Designing a minibinder against an archaeal PIN domain

An arginine on a target loop, touched by two helices of the starting binder, marks this site on a PIN domain-containing protein from Archaea. Nothing here is measured in a lab: the structures and the effect of each mutant are all computed.

Target sequence: MRLKILTLDANVFIAALKADEEYSEECADILRKLPGKFVMAEPSIVYQEVCGTLARRVGIDVARKAEKLLDSMLHPRLVFECSSSFCKAAYSLCHEYNIYSVDALYLKVALDTRVILVSLDERDFINRVKRKNPPIEVYHVSEFPY

Starting binder: MTPEEVAEAMNQVREDPENASPEDLSIMLELIRELQAKFGITEEQLVDAFGEKVVAAVQKYGKQ

Predicted structure:
């Protein structure tokens, strides 16, 4: 299969854009295959997490470039607004999977759209999700087979 | 259409492409056309992503 639909955790985008990050090359490889191999489904908070992190750690000009990059890679019909009702529907996943609050927003999108979930957070996200045998594929970036 | 409507339609058509409602097929057709327009996704790539039966059902609906 050539085209996959993914939900990427914000840390994948950040690592792809900062060459000194662990797994930076693997994350960048995923992004380079877009849109030819991957289409993404994301919670809207991905903009805040990616751009806010880069604004704080690098600078506002880099954050603005990252915003434009996200706009080019995402389709509005597959960006899920993190409204109060979305969050009210998502927080039970924190209990069910024993994961952090923001990670549950990415998991909610992946479950709702039945797509592949990918993250750099092995211990506190990916492994905890895998333990519950969800009805989706879940990968740490290092084990991502596509 | 909203991303929530897209997610629901995607799941319903994936679950039973032969009996999917016209409403769900219409949402899927619109999504597929928009993805092709923005990203240049080929029909072969759509078959890879959604499966032959889903793409065939959506295309059949679109020709009515």
């Amino acid at each position: 299969m050539r085209l996959k639909i993914l939900t990427l955790d914000a840390n994948v985008f950040i690592a792809a854009l900062k060459a000194d990050e662990e797994y930076s090359e693997e994350c960048a490889d995923i992004l380079r295959k877009l849109p030819g191999k991957f289409v993404m489904a994301e919670p809207s908070i991905v903009y805040q997490e990616v751009c806010g992190t880069l604004a704080r750690r690098v600078g506002i000009d880099v954050a603005r470039k990252a915003e434009k990059l996200l706009d080019s890679m995402l389709h509005p019909r597959l960006v899920f607004e993190c409204s109060s009702s979305f969050c009210k529907a998502a927080y039970s996943l924190c209990h069910e999977y024993n994961i952090y609050s923001v990670d549950a927003l990415y998991l909610k999108v992946a479950l709702d759209t039945r797509v592949i979930l990918v993250s750099l957070d092995e211990r506190d996200f990916i492994n905890r999700v895998k333990r519950k045998n969800p009805p989706i594929e879940v990968y740490h970036v290092s084990e991502f087979p596509y | 259409m909203t991303p929530e409507e897209v997610a629901e339609a995607m799941n319903q058509v994936r679950e039973d492409p032969e009996n999917a409602s016209p409403e769900d097929l219409s949402i899927m057709l619109e999504l597929i056309r928009e993805l092709q327009a923005k990203f240049g996704i080929t029909e072969e790539q759509l078959v890879d992503a959604f499966g032959e039966k889903v793409v065939a059902a959506v295309q059949k609906y679109g020709k009515q």

That arginine is target Arg77. Each mutant adds substitutions to the best design so far and is compared with it.

1. What do P3E and F39L do to the starting binder? The pair is predicted to be very harmful, and no reliable pose emerges. Binder Pro3 originally lies against target Arg77, Val79 and Phe80, and binder Phe39 against target Pro35, Met73 and His75. Adding charge at one largely nonpolar patch while shrinking the side chain at another may weaken both.

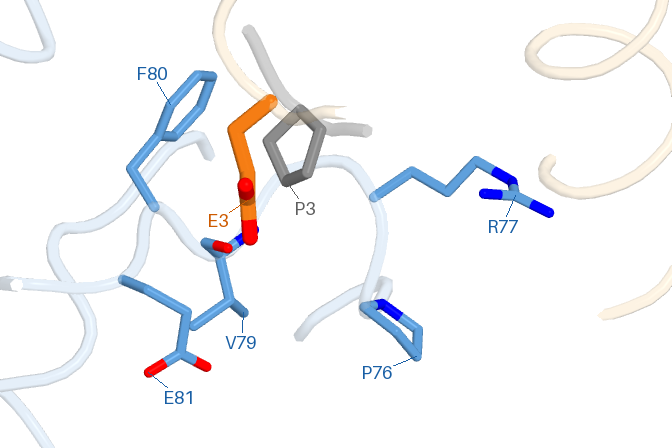
P3E near target Arg77, Val79 and Phe80, with the old side chain gray, the new one orange and target residues blue. Here and below, any dashes link polar atoms that lie close in one sampled model; the text goes by what most predictions agree on, which may be fewer bonds.

2. How do P3A, I32H and E44S fare? They are predicted to be harmless but no better, and are not kept. Binder Ala3 touches target Leu78 and Phe80, so nonpolar contact survives without proline. Binder positions 32 and 44 make no lasting target contact before or after.

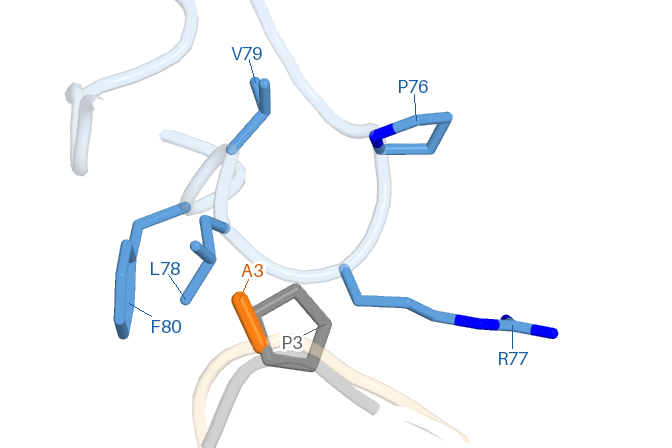
P3A beside target Arg77, Leu78, Val79 and Phe80.

3. What about P3A with F39W and A49I? This mutant is computed to be favorable and becomes the best design so far. Binder Trp39 keeps the phenylalanine's partners, adds target Val39 and Leu74, and hydrogen-bonds to the backbone of target Ser72, using a ring NH that phenylalanine lacks. Binder Ile49 trades target Leu3 for Ile5 and Val39. Both larger side chains plausibly fill the nonpolar surface better, though neither is tested alone.

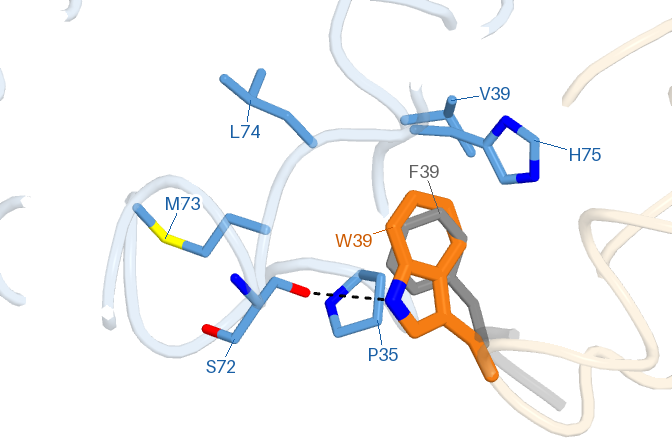
F39W among target Pro35, Val39, Ser72, Met73, Leu74 and His75.

4. What follows from A3I and L31E? They are computed to be strongly unfavorable, leaving the binder without a dependable placement. Isoleucine may crowd the spot where binder Ala3 meets target Leu78 and Phe80. Glutamate could in principle pair with target Arg77, but it replaces a leucine that rests against that residue.

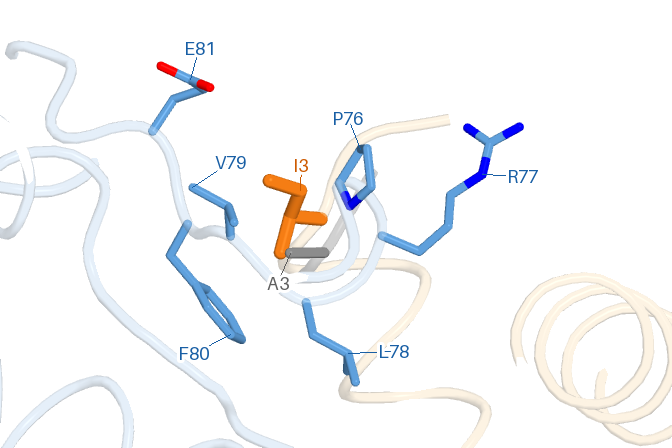
A3I, laid onto the earlier design's pose, near target Leu78, Val79 and Phe80.

5. How does the binder respond to V6D and N11D? The change is predicted to be very harmful, with no trustworthy pose. Binder Val6 only grazes target Arg77 and Leu78, while binder Asn11 hydrogen-bonds to the backbone of target Asp112. Aspartate cannot donate such a bond and may be repelled by Asp112.

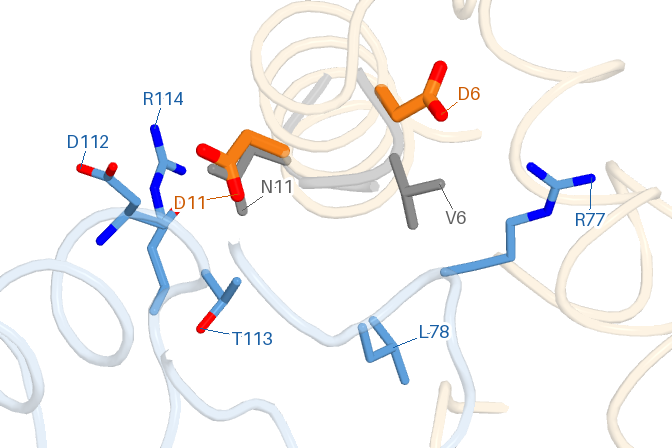
N11D and V6D, laid onto the earlier design's pose, near target Arg77, Leu78, Asp112 and Arg114.

6. What happens with N11H, L35V and E52A? The result is computed to be strongly unfavorable. Binder His11 hydrogen-bonds to target Arg114, but the bond to target Asp112 is gone, and binder Glu4 leaves target Phe80. Binder Val35 still touches target His75, and position 52 stays out of contact. The first helix may sit less well.

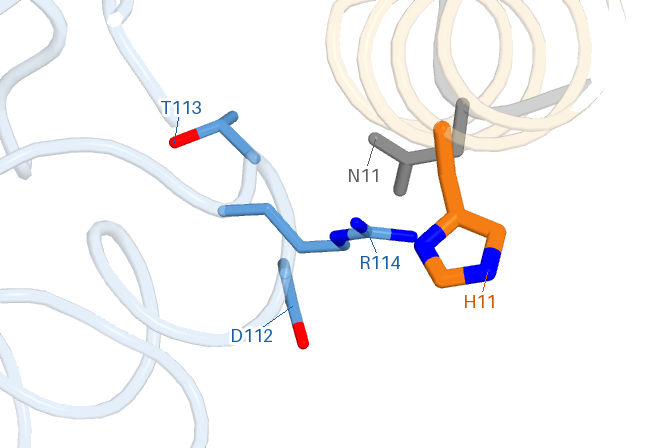
N11H beside target Asp112, Thr113 and Arg114.

7. What comes of V6L, M10L and L35F? Together they are predicted to be very harmful. Binder Leu6 reaches target Arg77, Leu10 switches from target Ile5 to Leu3, and Phe35 adds target Val39 and Leu78. Yet binder Met1, Ala3 and Glu4 lose contacts with target Arg77, Leu78 and Phe80, respectively, suggesting that extra bulk displaces the binder's N-terminus.

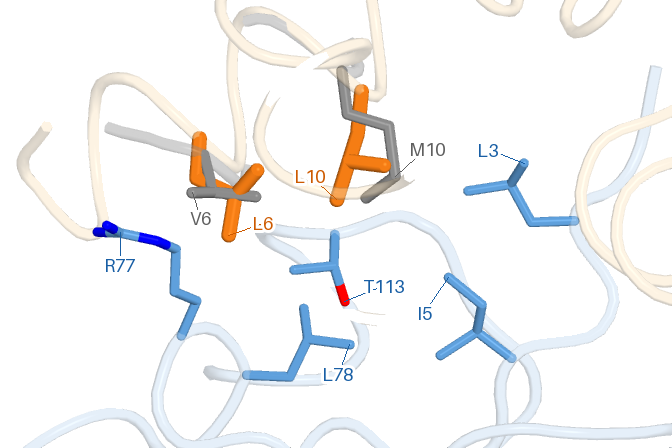
M10L and V6L near target Leu3, Ile5, Arg77 and Leu78.

8. Do E4D, L31Q and K38R make a difference? They are computed to be strongly unfavorable, and the pose becomes uncertain. The original residues touch target Phe80, Arg77 and His75, respectively, and binder Lys38 also hydrogen-bonds to the backbone of target Asp71 and Leu74. Every charge is preserved, so shape or the lost leucine may be responsible.

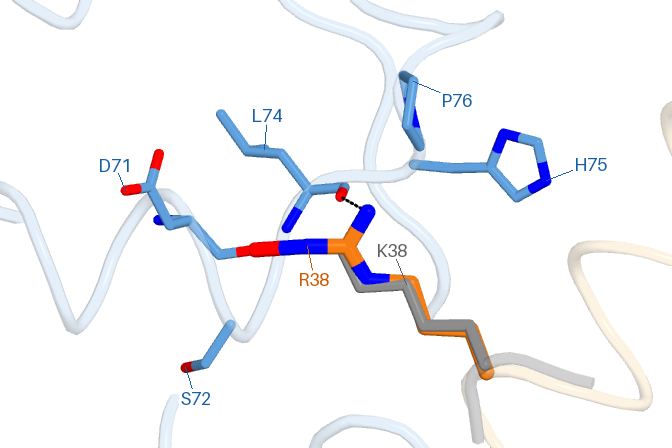
K38R near target Asp71, Leu74 and His75.

9. Where do A7L, E30Q and F50Y lead? This mutant is predicted to be very harmful and has no convincing pose. Binder Ala7 fits against target Phe80 and Thr113, perhaps leaving no room for leucine. Glutamine also removes the charge that pairs binder Glu30 with target Arg77, and tyrosine adds a hydroxyl where binder Phe50 meets target Ile5.

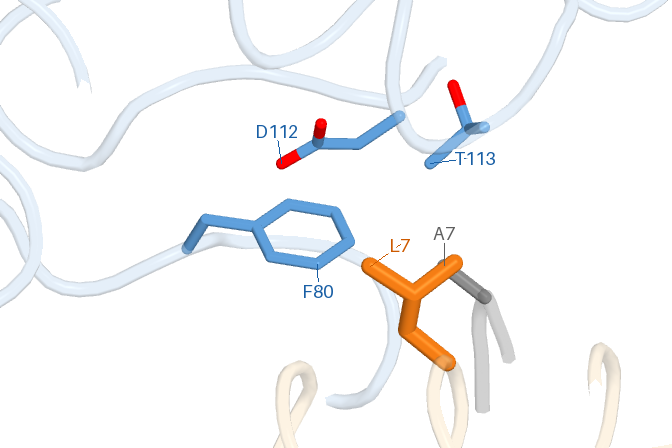
A7L near target Phe80, Asp112 and Thr113.

10. What is the effect of M10L with I32F? The pair is predicted to be helpful and is carried forward. Binder Leu10 again meets target Leu3 in place of Ile5, and binder Ala3 gains target Val79, although binder Glu30 loses its salt bridge. Binder Phe32 makes no lasting target contact and may act within the fold. M10L by itself thus seems unlikely to explain mutant 7.

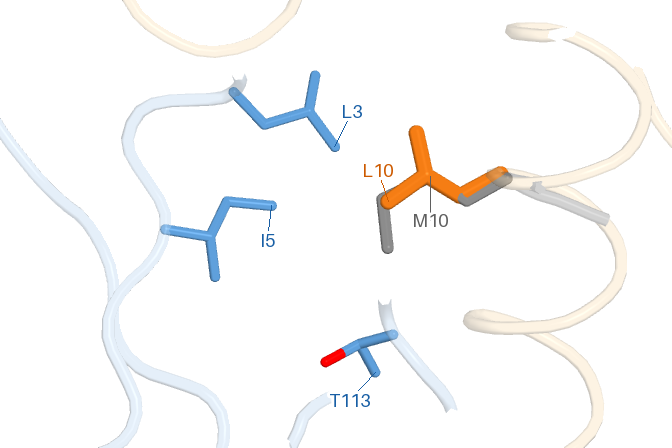
M10L beside target Leu3, Ile5 and Thr113.

11. How do R14K, K38I and Q45N turn out? They are computed to be strongly unfavorable. Binder Lys14 keeps target Leu3 but loses the arginine's bond to the backbone of target Arg114. Binder Ile38 cannot make the lysine's hydrogen bonds, and neighboring Trp39 loses its bond to target Ser72. Binder Asn45 still bonds to target Gly36. The lost backbone bonds are a likely cause.

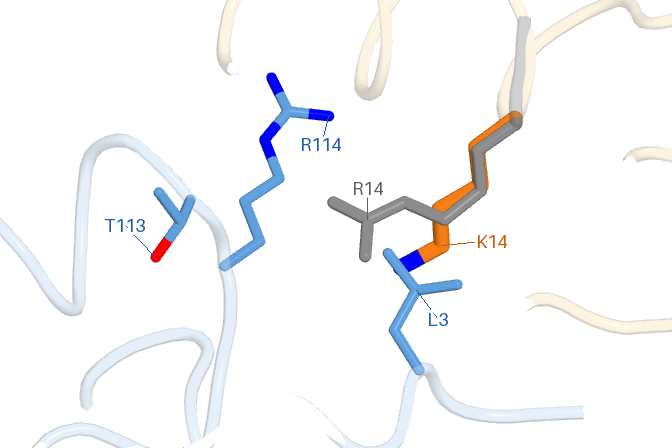
R14K beside target Leu3, Thr113 and Arg114.

12. What do Q36M and I49A bring? They are predicted to be harmful. Binder Ile49 lies against target Lys37 and Val39 and makes a backbone hydrogen bond with target Lys4; alanine gives these up for target Leu3 and Ile5. Since binder position 36 stays off the interface, losing the larger side chain at 49 is the likelier explanation.

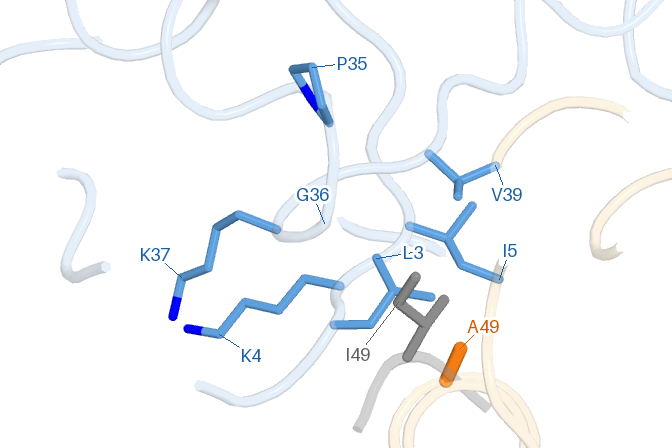
I49A among target Leu3, Lys4, Ile5, Lys37 and Val39.

13. What about Q12R, E30Q and V47S? This mutant is computed to be favorable, and all three are kept. Binder position 12 makes no lasting contact, while 30 and 47 only brush target Arg77 and Met1, before and after. Binder Lys38 gains target Ser72 and binder Ile41 gains target Pro35, but the contacts do not clearly explain the improvement.

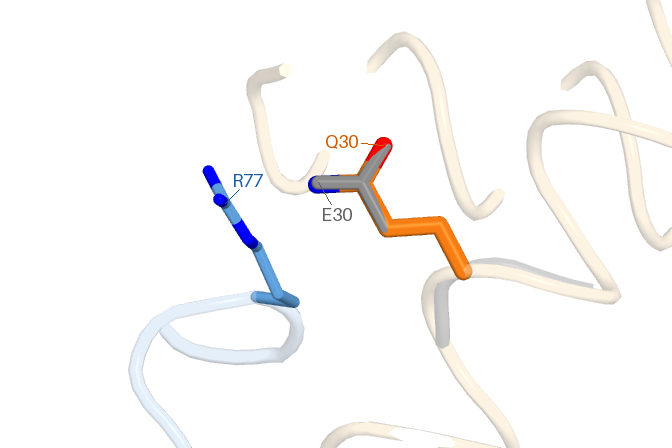
E30Q near target Arg77.

14. What happens with L10F, K38R and G51K? The combination is predicted to be very harmful. Binder Phe10 moves from target Leu3 to Ile5, Arg38 keeps both backbone bonds but loses target Ser72, and Lys51 makes no lasting contact. Binder Ile49 also loses its bond to target Lys4, so added bulk may disturb the fit along the target's N-terminus.

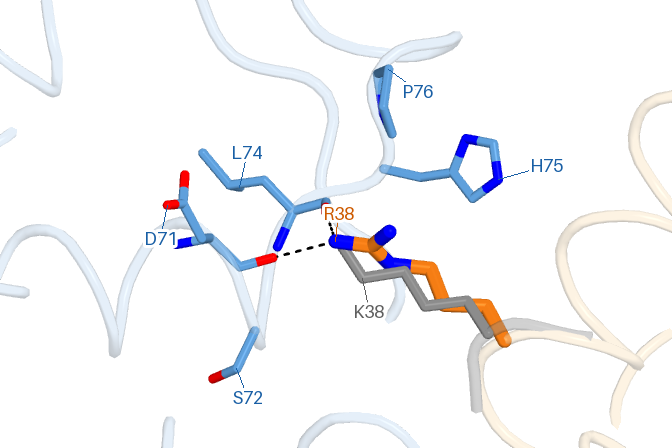
K38R beside target Asp71, Ser72, Leu74 and His75.

15. How do N11E, K38H and W39N compare? They are computed to be strongly unfavorable. Binder Glu11 trades its bond to target Asp112 for a salt bridge with target Arg114. Binder His38 and Asn39 preserve the bonds to the target backbone but lose their packing, including the tryptophan's broad nonpolar contact. Hydrogen bonds alone appear insufficient here.

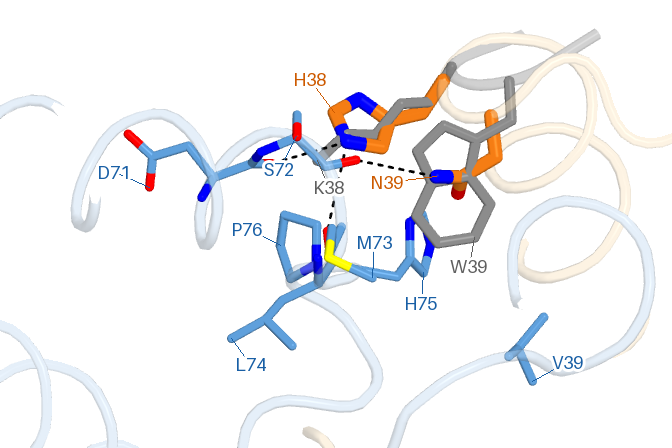
W39N and K38H near target Val39, Asp71, Ser72, Met73, Leu74 and His75.

16. What do A3V and Q45G do? They are predicted to be harmful. Binder Val3 adds target Arg77 to the alanine's partners, but binder Glu4 loses target Phe80, perhaps nudged away. Binder Gly45 gives up a light touch on target Gly36 and may loosen its own helix.

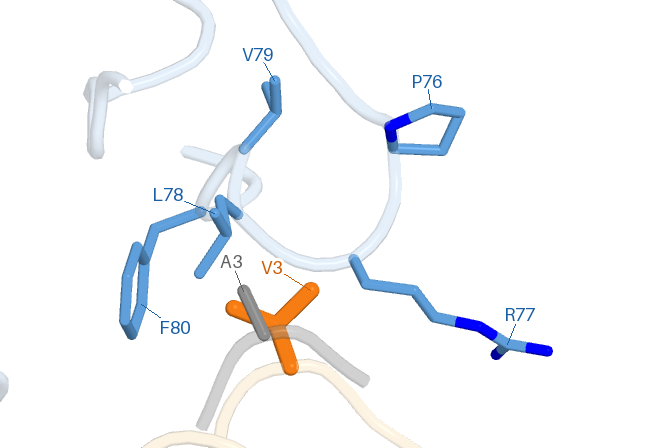
A3V beside target Arg77, Leu78, Val79 and Phe80.

17. And A3M with R14W? The pair is computed to be unfavorable. Binder Met3 trades target Leu78 for Arg77, and binder Glu4 again leaves target Phe80. Binder Trp14 touches target Arg2 and Leu3 but lacks the backbone bond to target Arg114. Either loss could contribute.

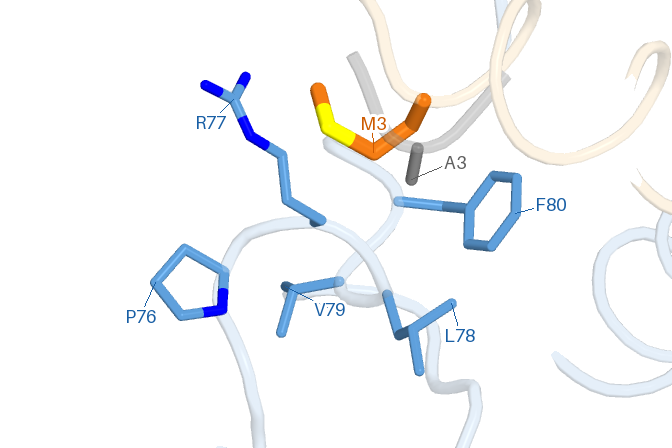
A3M beside target Arg77, Leu78, Val79 and Phe80.

The best design overall is mutant 13, predicted to be a large improvement on the start, with a confidently modelled interface. It carries P3A, M10L, Q12R, E30Q, I32F, F39W, V47S and A49I.

Final binder: MTAEEVAEALNRVREDPENASPEDLSIMLQLFRELQAKWGITEEQLSDIFGEKVVAAVQKYGKQ

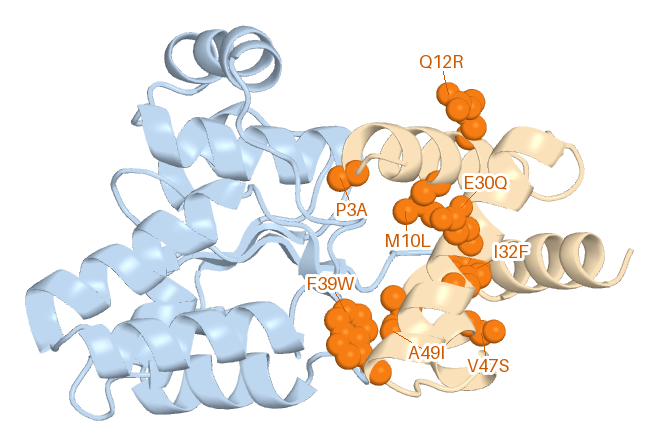
The final complex, with the target pale blue, the binder pale orange and side chains that differ from the start as orange spheres.

What does this target want from a binder? Substitutions always come in groups, so each preference is an inference. The predictions favor tryptophan at binder position 39, covering target Pro35, Val39 and Met73 through His75, with isoleucine at 49 against target Val39 and leucine at 10 against target Leu3. Small residues suit binder positions 3 and 7, beside target Phe80.

They also favor polar side chains that reach the target backbone: binder Lys38 to Asp71 and Leu74, Asn11 to Asp112, and Arg14 to Arg114. Around target Arg77, the best design keeps binder Met1, Leu31 and a salt bridge from Glu34, while the one from Glu30 appears dispensable.

The predictions argue against bulk or charge at binder position 3, acidic residues at 11, polar replacements for Leu31, replacing Lys38, and smaller side chains at 39 or 49.